# Nanobody mutations against a MoaD/ThiS family protein

The target is a MoaD/ThiS family protein from a Chloroflexota bacterium.

Target sequence: MSEIAVRVRYFNVLAVYAGTKQAEVTLPAGTTVRGLLDRLVETNPDAFRRALVRGDALSSYLRVFRNDTLVGADGFDEPVAEGDQFMLFPAIAGGAGV

Starting nanobody, numbered sequentially along the chain: QVQLQESGGGLVQAGGSLRLSCAASRSIFSSYSMNWYRQPPGMQRELVATIGIFGGTTYADSVKGRFTISRDRARNTVYLQMNSLKPEDTGVYYCNALEVREGSYGRPQYWGQGTQVTVSS

Modelled complex:
Amino acid sequence: MSEIAVRVRYFNVLAVYAGTKQAEVTLPAGTTVRGLLDRLVETNPDAFRRALVRGDALSSYLRVFRNDTLVGADGFDEPVAEGDQFMLFPAIAGGAGV
Amino acid sequence: QVQLQESGGGLVQAGGSLRLSCAASRSIFSSYSMNWYRQPPGMQRELVATIGIFGGTTYADSVKGRFTISRDRARNTVYLQMNSLKPEDTGVYYCNALEVREGSYGRPQYWGQGTQVTVSS
Repeated sequence: MSEIAVRVRYFNVLAVYAGTKQAEVTLPAGTTVRGLLDRLVETNPDAFRRALVRGDALSSYLRVFRNDTLVGADGFDEPVAEGDQFMLFPAIAGGAGV
Repeated sequence: QVQLQESGGGLVQAGGSLRLSCAASRSIFSSYSMNWYRQPPGMQRELVATIGIFGGTTYADSVKGRFTISRDRARNTVYLQMNSLKPEDTGVYYCNALEVREGSYGRPQYWGQGTQVTVSS
């Protein structure tokens, strides 16, 4: 089974919950963006998972960028590639940051 | 507690298809990853397919392109569509639910009783 590695940068509360601003994630080849998100919640505290979920599904307020391009609805089912760079922005809670 | 009930196993000729079902006793898909394992005769149980809480899927190399895991949230049911079956796919197939949480020992998981799939040549 070949594996690939990607990098994920966490923003806002995700960095707090993960205890780090970024991680390198190793995944089986063929893993999709959706599969990456599944892996991230398995390796982080429950608060991290809750920040990505609204109700019983992935939050529509989560913004995921892959190589500086916003991942659209169809993009979550695309396989990730070796060396991909992701940025995760959770929903903004409340008003202006203080 | 979660109870899992598999169905859909049986005897099929090589090249045929079967669809396995795994009904969960309550809604669990937002916090449990769902897996299909199989145990071939005289061998250890092996992972076949996984669907995560966000719907990401993974497959063992031996079944890629032939098997598809899916789920129906309204029915609390996970499926394994098995196409192009080979004698090597023969075994007892088990449904498994694993609670998603960080690397703690004793992650809660549940198993079905298994369903026999026999593929004749």

All structures and outcomes here are computed by a structural model, and none has been verified by measurement.

## Variant 1: p.Gly52Asn

Gly52, in the binder's CDR2, only grazes target Asp38. I'd call p.Gly52Asn a big loser for predicted binding. The model cannot place this variant reliably, perhaps because there is no room for a side chain here.

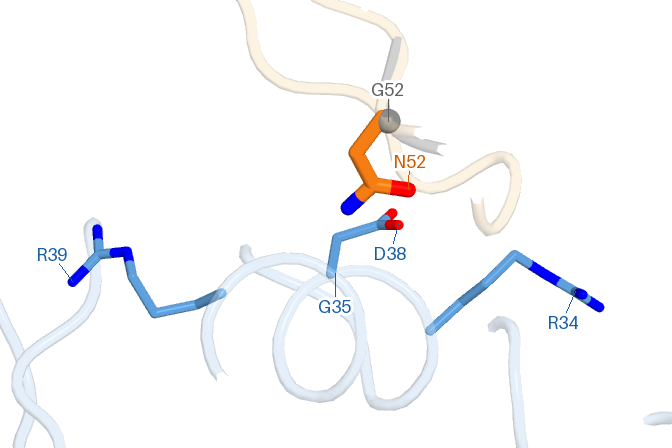
Close-up of p.Gly52Asn laid onto the baseline pose, with the old side chain in gray, the new one in orange and target Arg34, Gly35, Asp38 and Arg39 in blue. In every panel, a dashed line is a polar contact in that particular model; the text counts only contacts that most of the models share.

## Variant 2: p.Gly52Tyr

The same glycine beside target Asp38 now becomes an aromatic residue. p.Gly52Tyr likely makes the binder much looser than the baseline. Again no dependable complex emerges, which fits a shortage of space or a need for glycine's backbone flexibility.

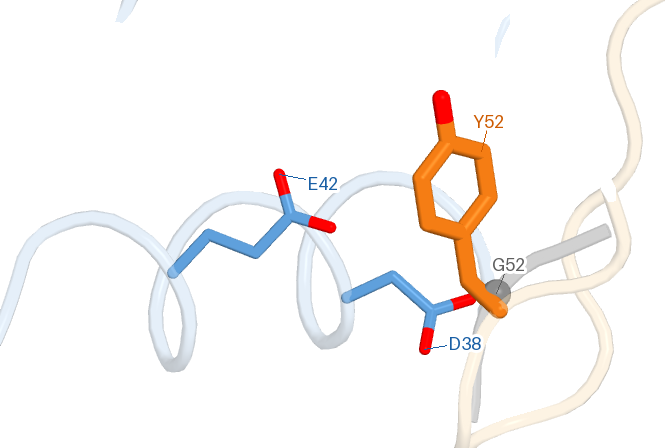
Close-up of p.Gly52Tyr with target Asp38 and Glu42.

## Variant 3: p.Phe54Tyr and p.Gly55Arg

In CDR2, Phe54 nestles among target Leu37, Asp38, Val41, Leu52, Val53 and Leu58, with backbone hydrogen bonds to Arg34 and Asp38. Its neighbor Gly55 skims target Arg34 and Asp38.

The pair appears to impair predicted binding severely, and the binding mode becomes uncertain. A hydroxyl may be costly in that greasy patch, or arginine may crowd target Arg34, but the two effects can't be separated.

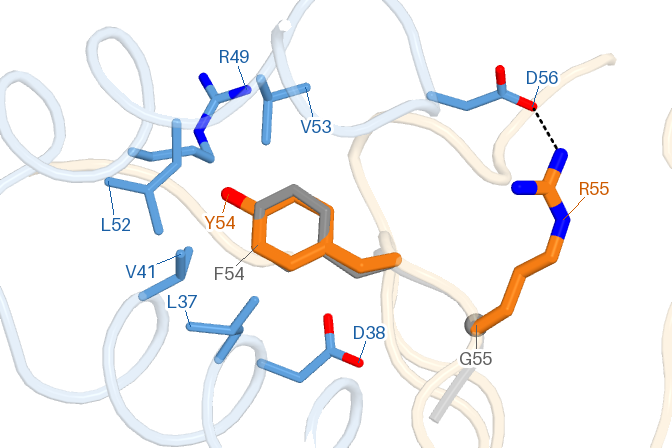
Close-up of p.Phe54Tyr and p.Gly55Arg with target Leu37, Asp38, Val41, Arg49, Leu52, Val53 and Asp56.

## Variant 4: p.Gly52Arg and p.Glu102Pro

Binder Gly52 lies at the edge of target Asp38, while Glu102 in CDR3 rests against target Asn44. Bottom line on this pair: poorer predicted binding. There is no trustworthy structure to inspect. Arginine could in principle pair with Asp38, but it may not fit, and proline may also distort CDR3.

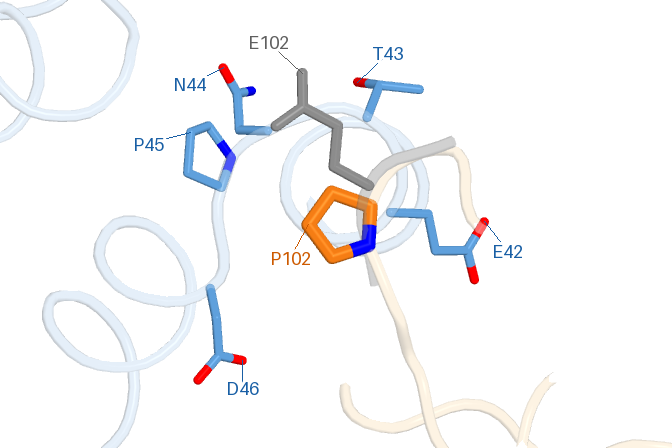
Close-up of p.Glu102Pro with target Glu42, Thr43, Asn44, Pro45 and Asp46.

## Variant 5: p.Ser33Arg

Ser33, in CDR1, makes no lasting contact with the target. I'd call p.Ser33Arg a big winner for predicted binding, and it joins the baseline.

Arg33 lies against target Glu42 and forms a salt bridge with it, as binder Arg107 now does too. The long, positive side chain probably reaches a helix carboxylate that serine left underused.

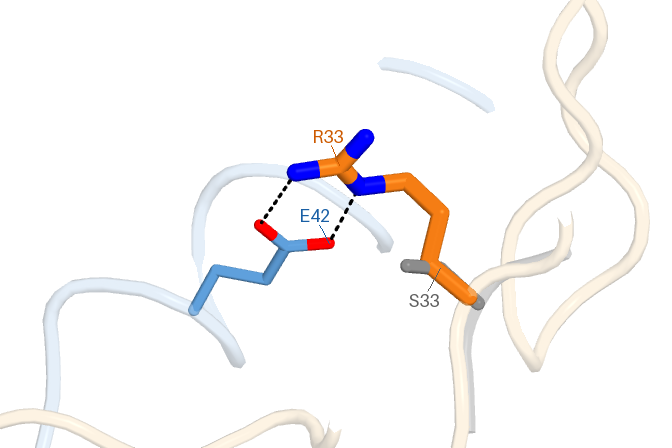
Close-up of p.Ser33Arg with target Glu42.

## Variant 6: p.Gly55Val and p.Arg107Phe

Binder Gly55 brushes target Arg34 and Asp38, and Arg107 in CDR3 has its salt bridge to target Glu42. These mutations likely make the binder far looser than the baseline. The model settles on no clear arrangement. Phenylalanine cannot replace the charge pair and branched valine may strain CDR2, so either could be responsible.

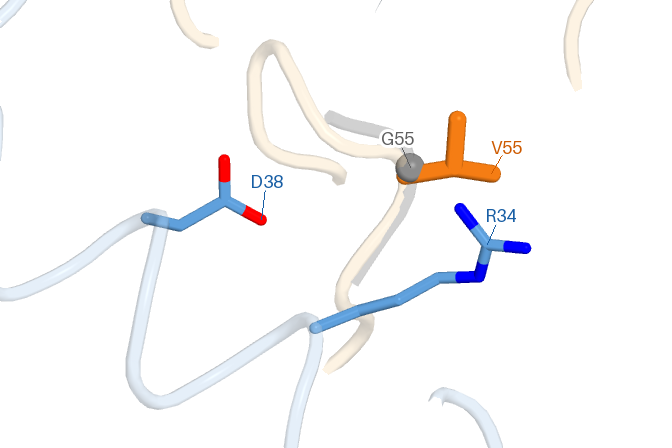
Close-up of p.Gly55Val with target Arg34 and Asp38.

## Variant 7: p.Ile53Leu and p.Val100Trp

Ile53 in CDR2 touches target Val41 and Arg49 and hydrogen-bonds through its backbone to Asp38. Val100 in CDR3 sits against target Val41 and Glu42. The combination appears to impair modelled binding badly.

Leu53 keeps the hydrogen bond and Arg49, while Trp100 meets target Glu42 and Asp46. Neither holds target Val41, and binder Arg107 loses its salt bridge. I suspect the new shapes fit the helix less well.

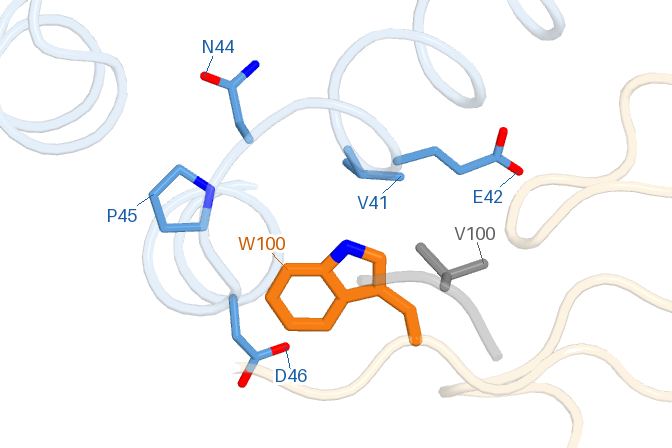
Close-up of p.Val100Trp with target Val41, Glu42, Asn44, Pro45 and Asp46.

## Variant 8: p.Arg33Ile and p.Glu102Ser

Binder Arg33 is paired with target Glu42, and Glu102 touches target Asn44 and Pro45. Bottom line on these two: much poorer predicted binding.

Ile33 still touches Glu42 but offers no charge, and Ser102 has no persistent partner. The lost salt bridge is the natural suspect, though it isn't isolated here.

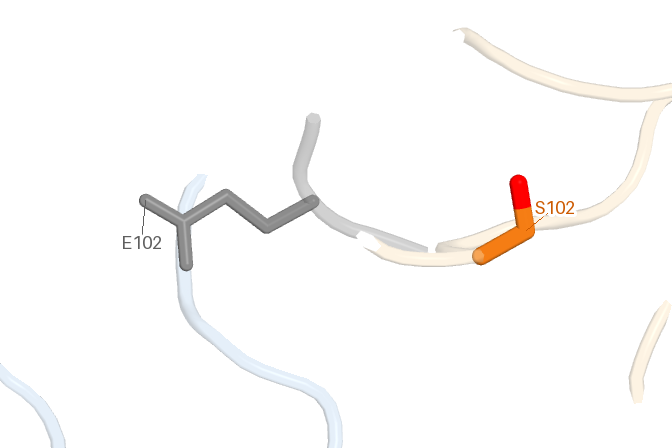
Close-up of p.Glu102Ser with the old binder laid onto the new pose and no target residue near enough to draw.

## Variant 9: p.Ser30Asp

Ser30, in CDR1, leans on Asp56 in a target loop. I'd call p.Ser30Asp a loser for predicted binding.

Asp30 gains a backbone hydrogen bond to target Arg49 but leaves Asp56, and binder Arg33 no longer lies snugly against target Glu42. Repulsion between the two aspartates is a plausible cause.

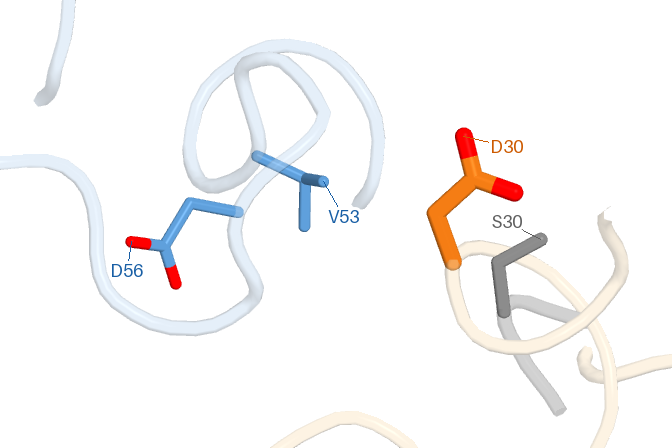
Close-up of p.Ser30Asp with target Val53 and Asp56.

## Variant 10: p.Ser30Val and p.Glu102Lys

Binder Ser30 contacts target Asp56, and Glu102 contacts target Asn44 and Pro45. This pair likely makes the binder tighter than the baseline, so both mutations are carried forward.

Val30 fits against target Val53, Asp56 and Ala57, with a backbone hydrogen bond to Arg49. Lys102 finds no regular partner, but binder Arg101 now reaches target Asp46. Valine may suit the partly nonpolar loop, and lysine the nearby acidic residues. I can't divide the credit.

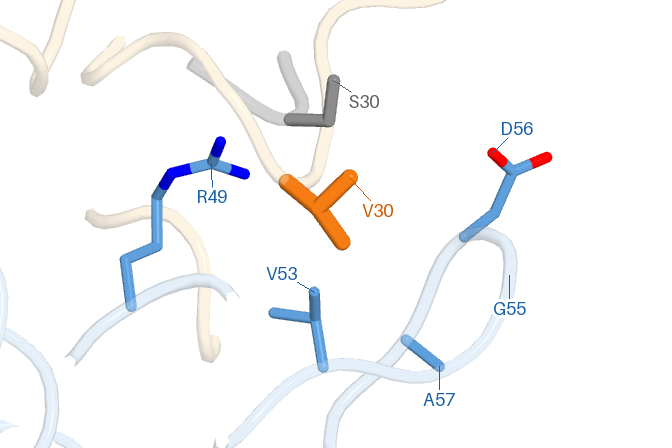
Close-up of p.Ser30Val with target Arg49, Val53, Gly55, Asp56 and Ala57.

## Variant 11: p.Ser27His and p.Ile53Asn

Ser27 in CDR1 just reaches target Asp56, while binder Ile53 contacts target Asp38, Val41 and Arg49. The pair appears to impair predicted binding sharply.

His27 makes no stable contact, and Asn53 keeps only the backbone bond to Asp38. Binder Arg107 gains a hydrogen bond to target Glu42's backbone, but binder Val30 leaves target Val53, and binder Phe54 and Arg73 lose hydrogen bonds to target Arg34 and Asp56, respectively. The disturbance seems to spread across the interface.

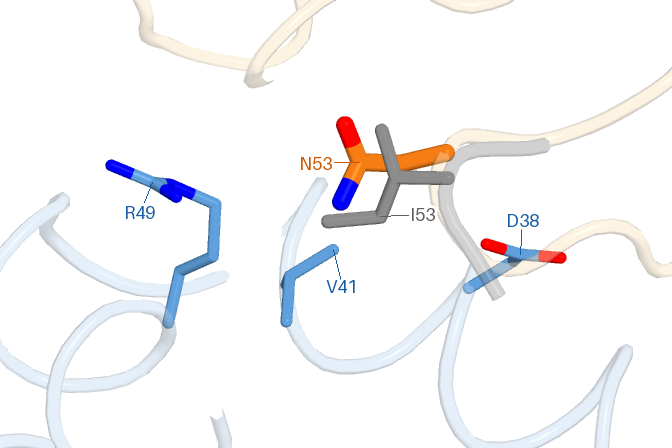
Close-up of p.Ile53Asn with target Asp38, Val41 and Arg49.

## Variant 12: p.Gly56Arg

Gly56 in CDR2 makes a backbone hydrogen bond to target Asp38. Bottom line on p.Gly56Arg: far poorer predicted binding. The variant has no well-defined placement. A large side chain probably fits badly where this loop runs so close to the helix.

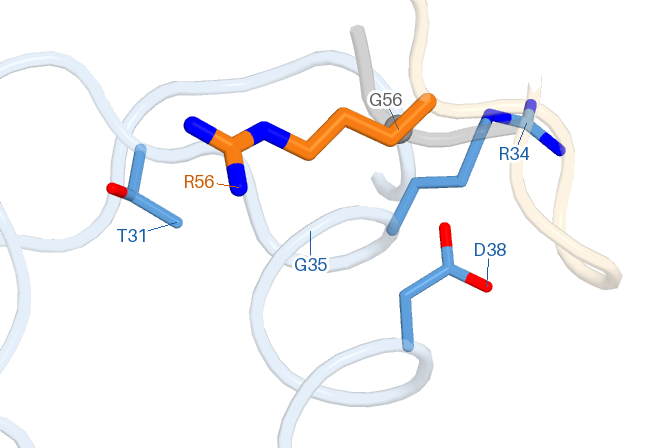
Close-up of p.Gly56Arg with target Thr31, Arg34, Gly35 and Asp38.

## Variant 13: p.Ile53Asn

This time binder Ile53, which lies against target Val41 and Arg49 and bonds to Asp38, changes alone. I'd call p.Ile53Asn a heavy loser for predicted binding.

Only its backbone bond survives. Binder Val30 loses target Arg49 and Val53, and binder Phe54 loses its bond to target Arg34. A polar amide seems a poor substitute for a nonpolar side chain here, and it could account for variant 11 without the histidine.

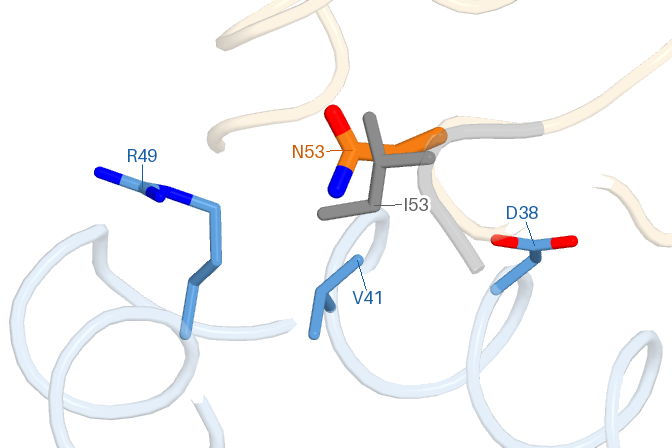
Close-up of p.Ile53Asn with target Asp38, Val41 and Arg49.

## Variant 14: p.Gly56Asn

Binder Gly56, bonded through its backbone to target Asp38, gets a smaller replacement than before. p.Gly56Asn likely makes the binder much looser than the baseline.

Asn56 keeps that bond, adds one to target Thr32, and touches target Arg34 and Gly35. These contacts don't explain the loss. The loop may need a backbone conformation that glycine adopts most easily.

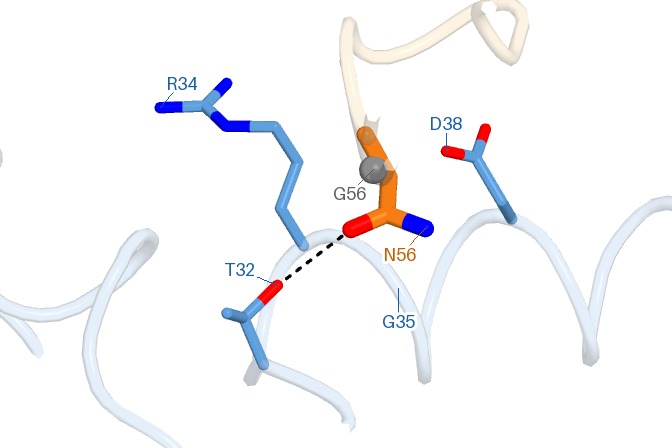
Close-up of p.Gly56Asn with target Thr32, Arg34, Gly35 and Asp38.

## Variant 15: p.Ile53Pro

Binder Ile53 still has its backbone bond to target Asp38 and its contacts with Val41 and Arg49. p.Ile53Pro appears to improve predicted binding greatly, and it enters the baseline.

Proline has no backbone NH to donate, and it simply rests on Asp38. Binder Phe29 gains contact with target Asp56. Meanwhile, binder Val30 loses its bond to target Arg49, Phe54 leaves target Leu52, and Arg73 sits less closely against target Asp56. The contacts alone don't explain the gain. My guess is that proline holds CDR2 in a favorable shape.

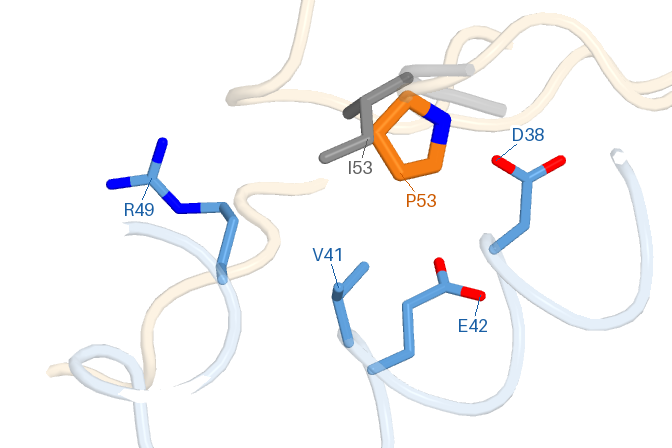
Close-up of p.Ile53Pro with target Asp38, Val41, Glu42 and Arg49.

## Variant 16: p.Phe54Asp and p.Val100Ile

Binder Phe54 occupies the patch around target Leu37, Val41, Val53 and Leu58, and Val100 touches target Val41, Glu42 and Arg49. Bottom line on the pair: much poorer predicted binding.

The model gives no convincing complex. A carboxylate in a hydrophobic patch beside target Asp38 looks more disruptive than one extra carbon at position 100, though neither is tested alone.

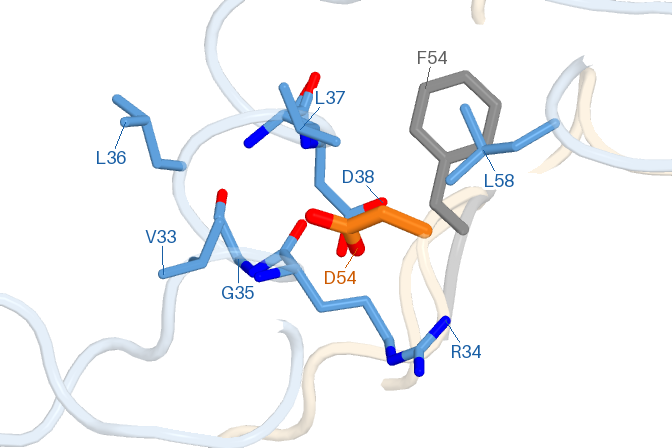
Close-up of p.Phe54Asp laid onto the baseline pose, with target Val33, Arg34, Gly35, Leu36, Leu37, Asp38 and Leu58.

## Variant 17: p.Ser31Thr and p.Pro53Leu

Ser31 in CDR1 lightly touches target Arg49, and binder Pro53 rests on target Asp38. I'd call this pair a big loser for predicted binding.

Thr31 stays as marginal as serine. Leu53 restores the backbone bond to Asp38 and contacts Arg49, but binder Phe29 leaves target Asp56, and Val30 leaves target Val53 and Ala57. CDR1 seems to lose its hold on the target loop.

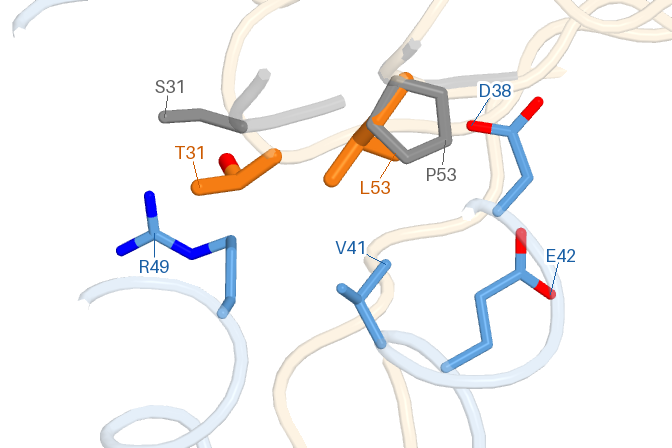
Close-up of p.Pro53Leu and p.Ser31Thr with target Asp38, Val41, Glu42 and Arg49.

## Variant 18: p.Arg33Ser and p.Gly55Ala

Binder Arg33 forms its salt bridge with target Glu42, and Gly55 skims target Arg34 and Asp38. Together these mutations likely make the binder looser than the baseline.

Ser33 hydrogen-bonds to Glu42, and Ala55 remains peripheral. Giving up the charge pair probably costs something, consistent with variant 5, but alanine may contribute too.

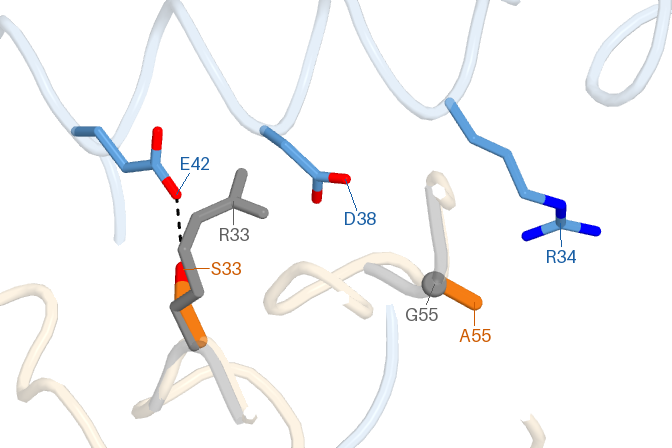
Close-up of p.Arg33Ser and p.Gly55Ala with target Arg34, Asp38 and Glu42.

## Variant 19: p.Pro53Leu

Binder Pro53, against target Asp38, is now replaced on its own. p.Pro53Leu appears to impair predicted binding substantially.

Leu53 bonds to Asp38 and touches target Arg49, binder Val30 regains its bond to Arg49, and Phe54 regains target Leu52. However, Val30 loses target Val53 and Ala57, and binder Arg73 loses its salt bridge to target Asp56. The recovered contacts apparently can't make up for a poorer fit at that loop, and variant 17's loss needs no help from threonine.

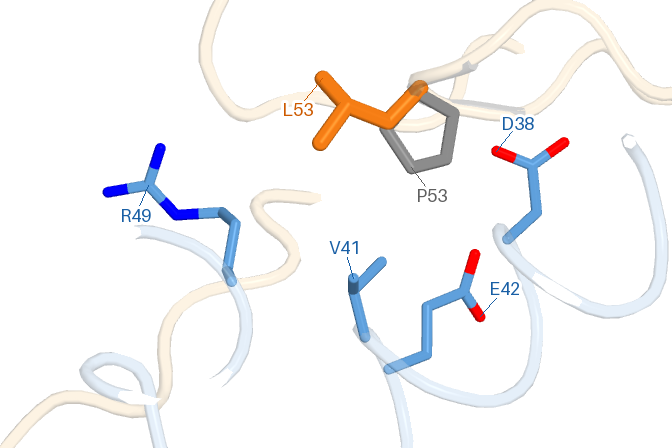
Close-up of p.Pro53Leu with target Asp38, Val41, Glu42 and Arg49.

## The final design

The best design is variant 15, carrying p.Ser30Val, p.Ser33Arg, p.Ile53Pro and p.Glu102Lys. It is predicted to bind far better than the starting nanobody, with a confidently modelled interface.

Final sequence: QVQLQESGGGLVQAGGSLRLSCAASRSIFVSYRMNWYRQPPGMQRELVATIGPFGGTTYADSVKGRFTISRDRARNTVYLQMNSLKPEDTGVYYCNALEVRKGSYGRPQYWGQGTQVTVSS

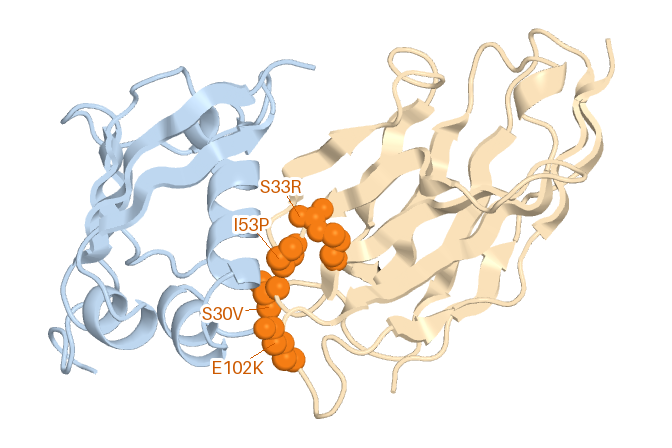
The whole final complex, with the target in pale blue, the binder in pale orange and side chains that differ from the start as orange spheres.

## What this target wants from a binder

The predictions favor a compact CDR2 against the helix carrying target Asp38. That means proline at binder position 53, phenylalanine at 54 in the hydrophobic patch, and glycines at 52, 55 and 56. The backbone of 54 and 56 supplies hydrogen bonds to Asp38.

They also favor positive charge facing target Glu42, from binder Arg33 and Arg107, with compact Val100 against target Val41 and Arg101 beside target Asp46. At the target loop, binder Phe29 and Val30 provide nonpolar contact, and framework Arg73 pairs with target Asp56. Support for Val30, Lys102 and keeping positions 54, 55, 100 and 107 unchanged comes from paired mutations, so it is less direct.

The predictions argue against adding side chains at the CDR2 glycines, putting aspartate at 30, using leucine or asparagine at 53, or removing the charge at 33. An extra hydrogen bond is no guarantee either, since several variants gain one and are still predicted to bind worse.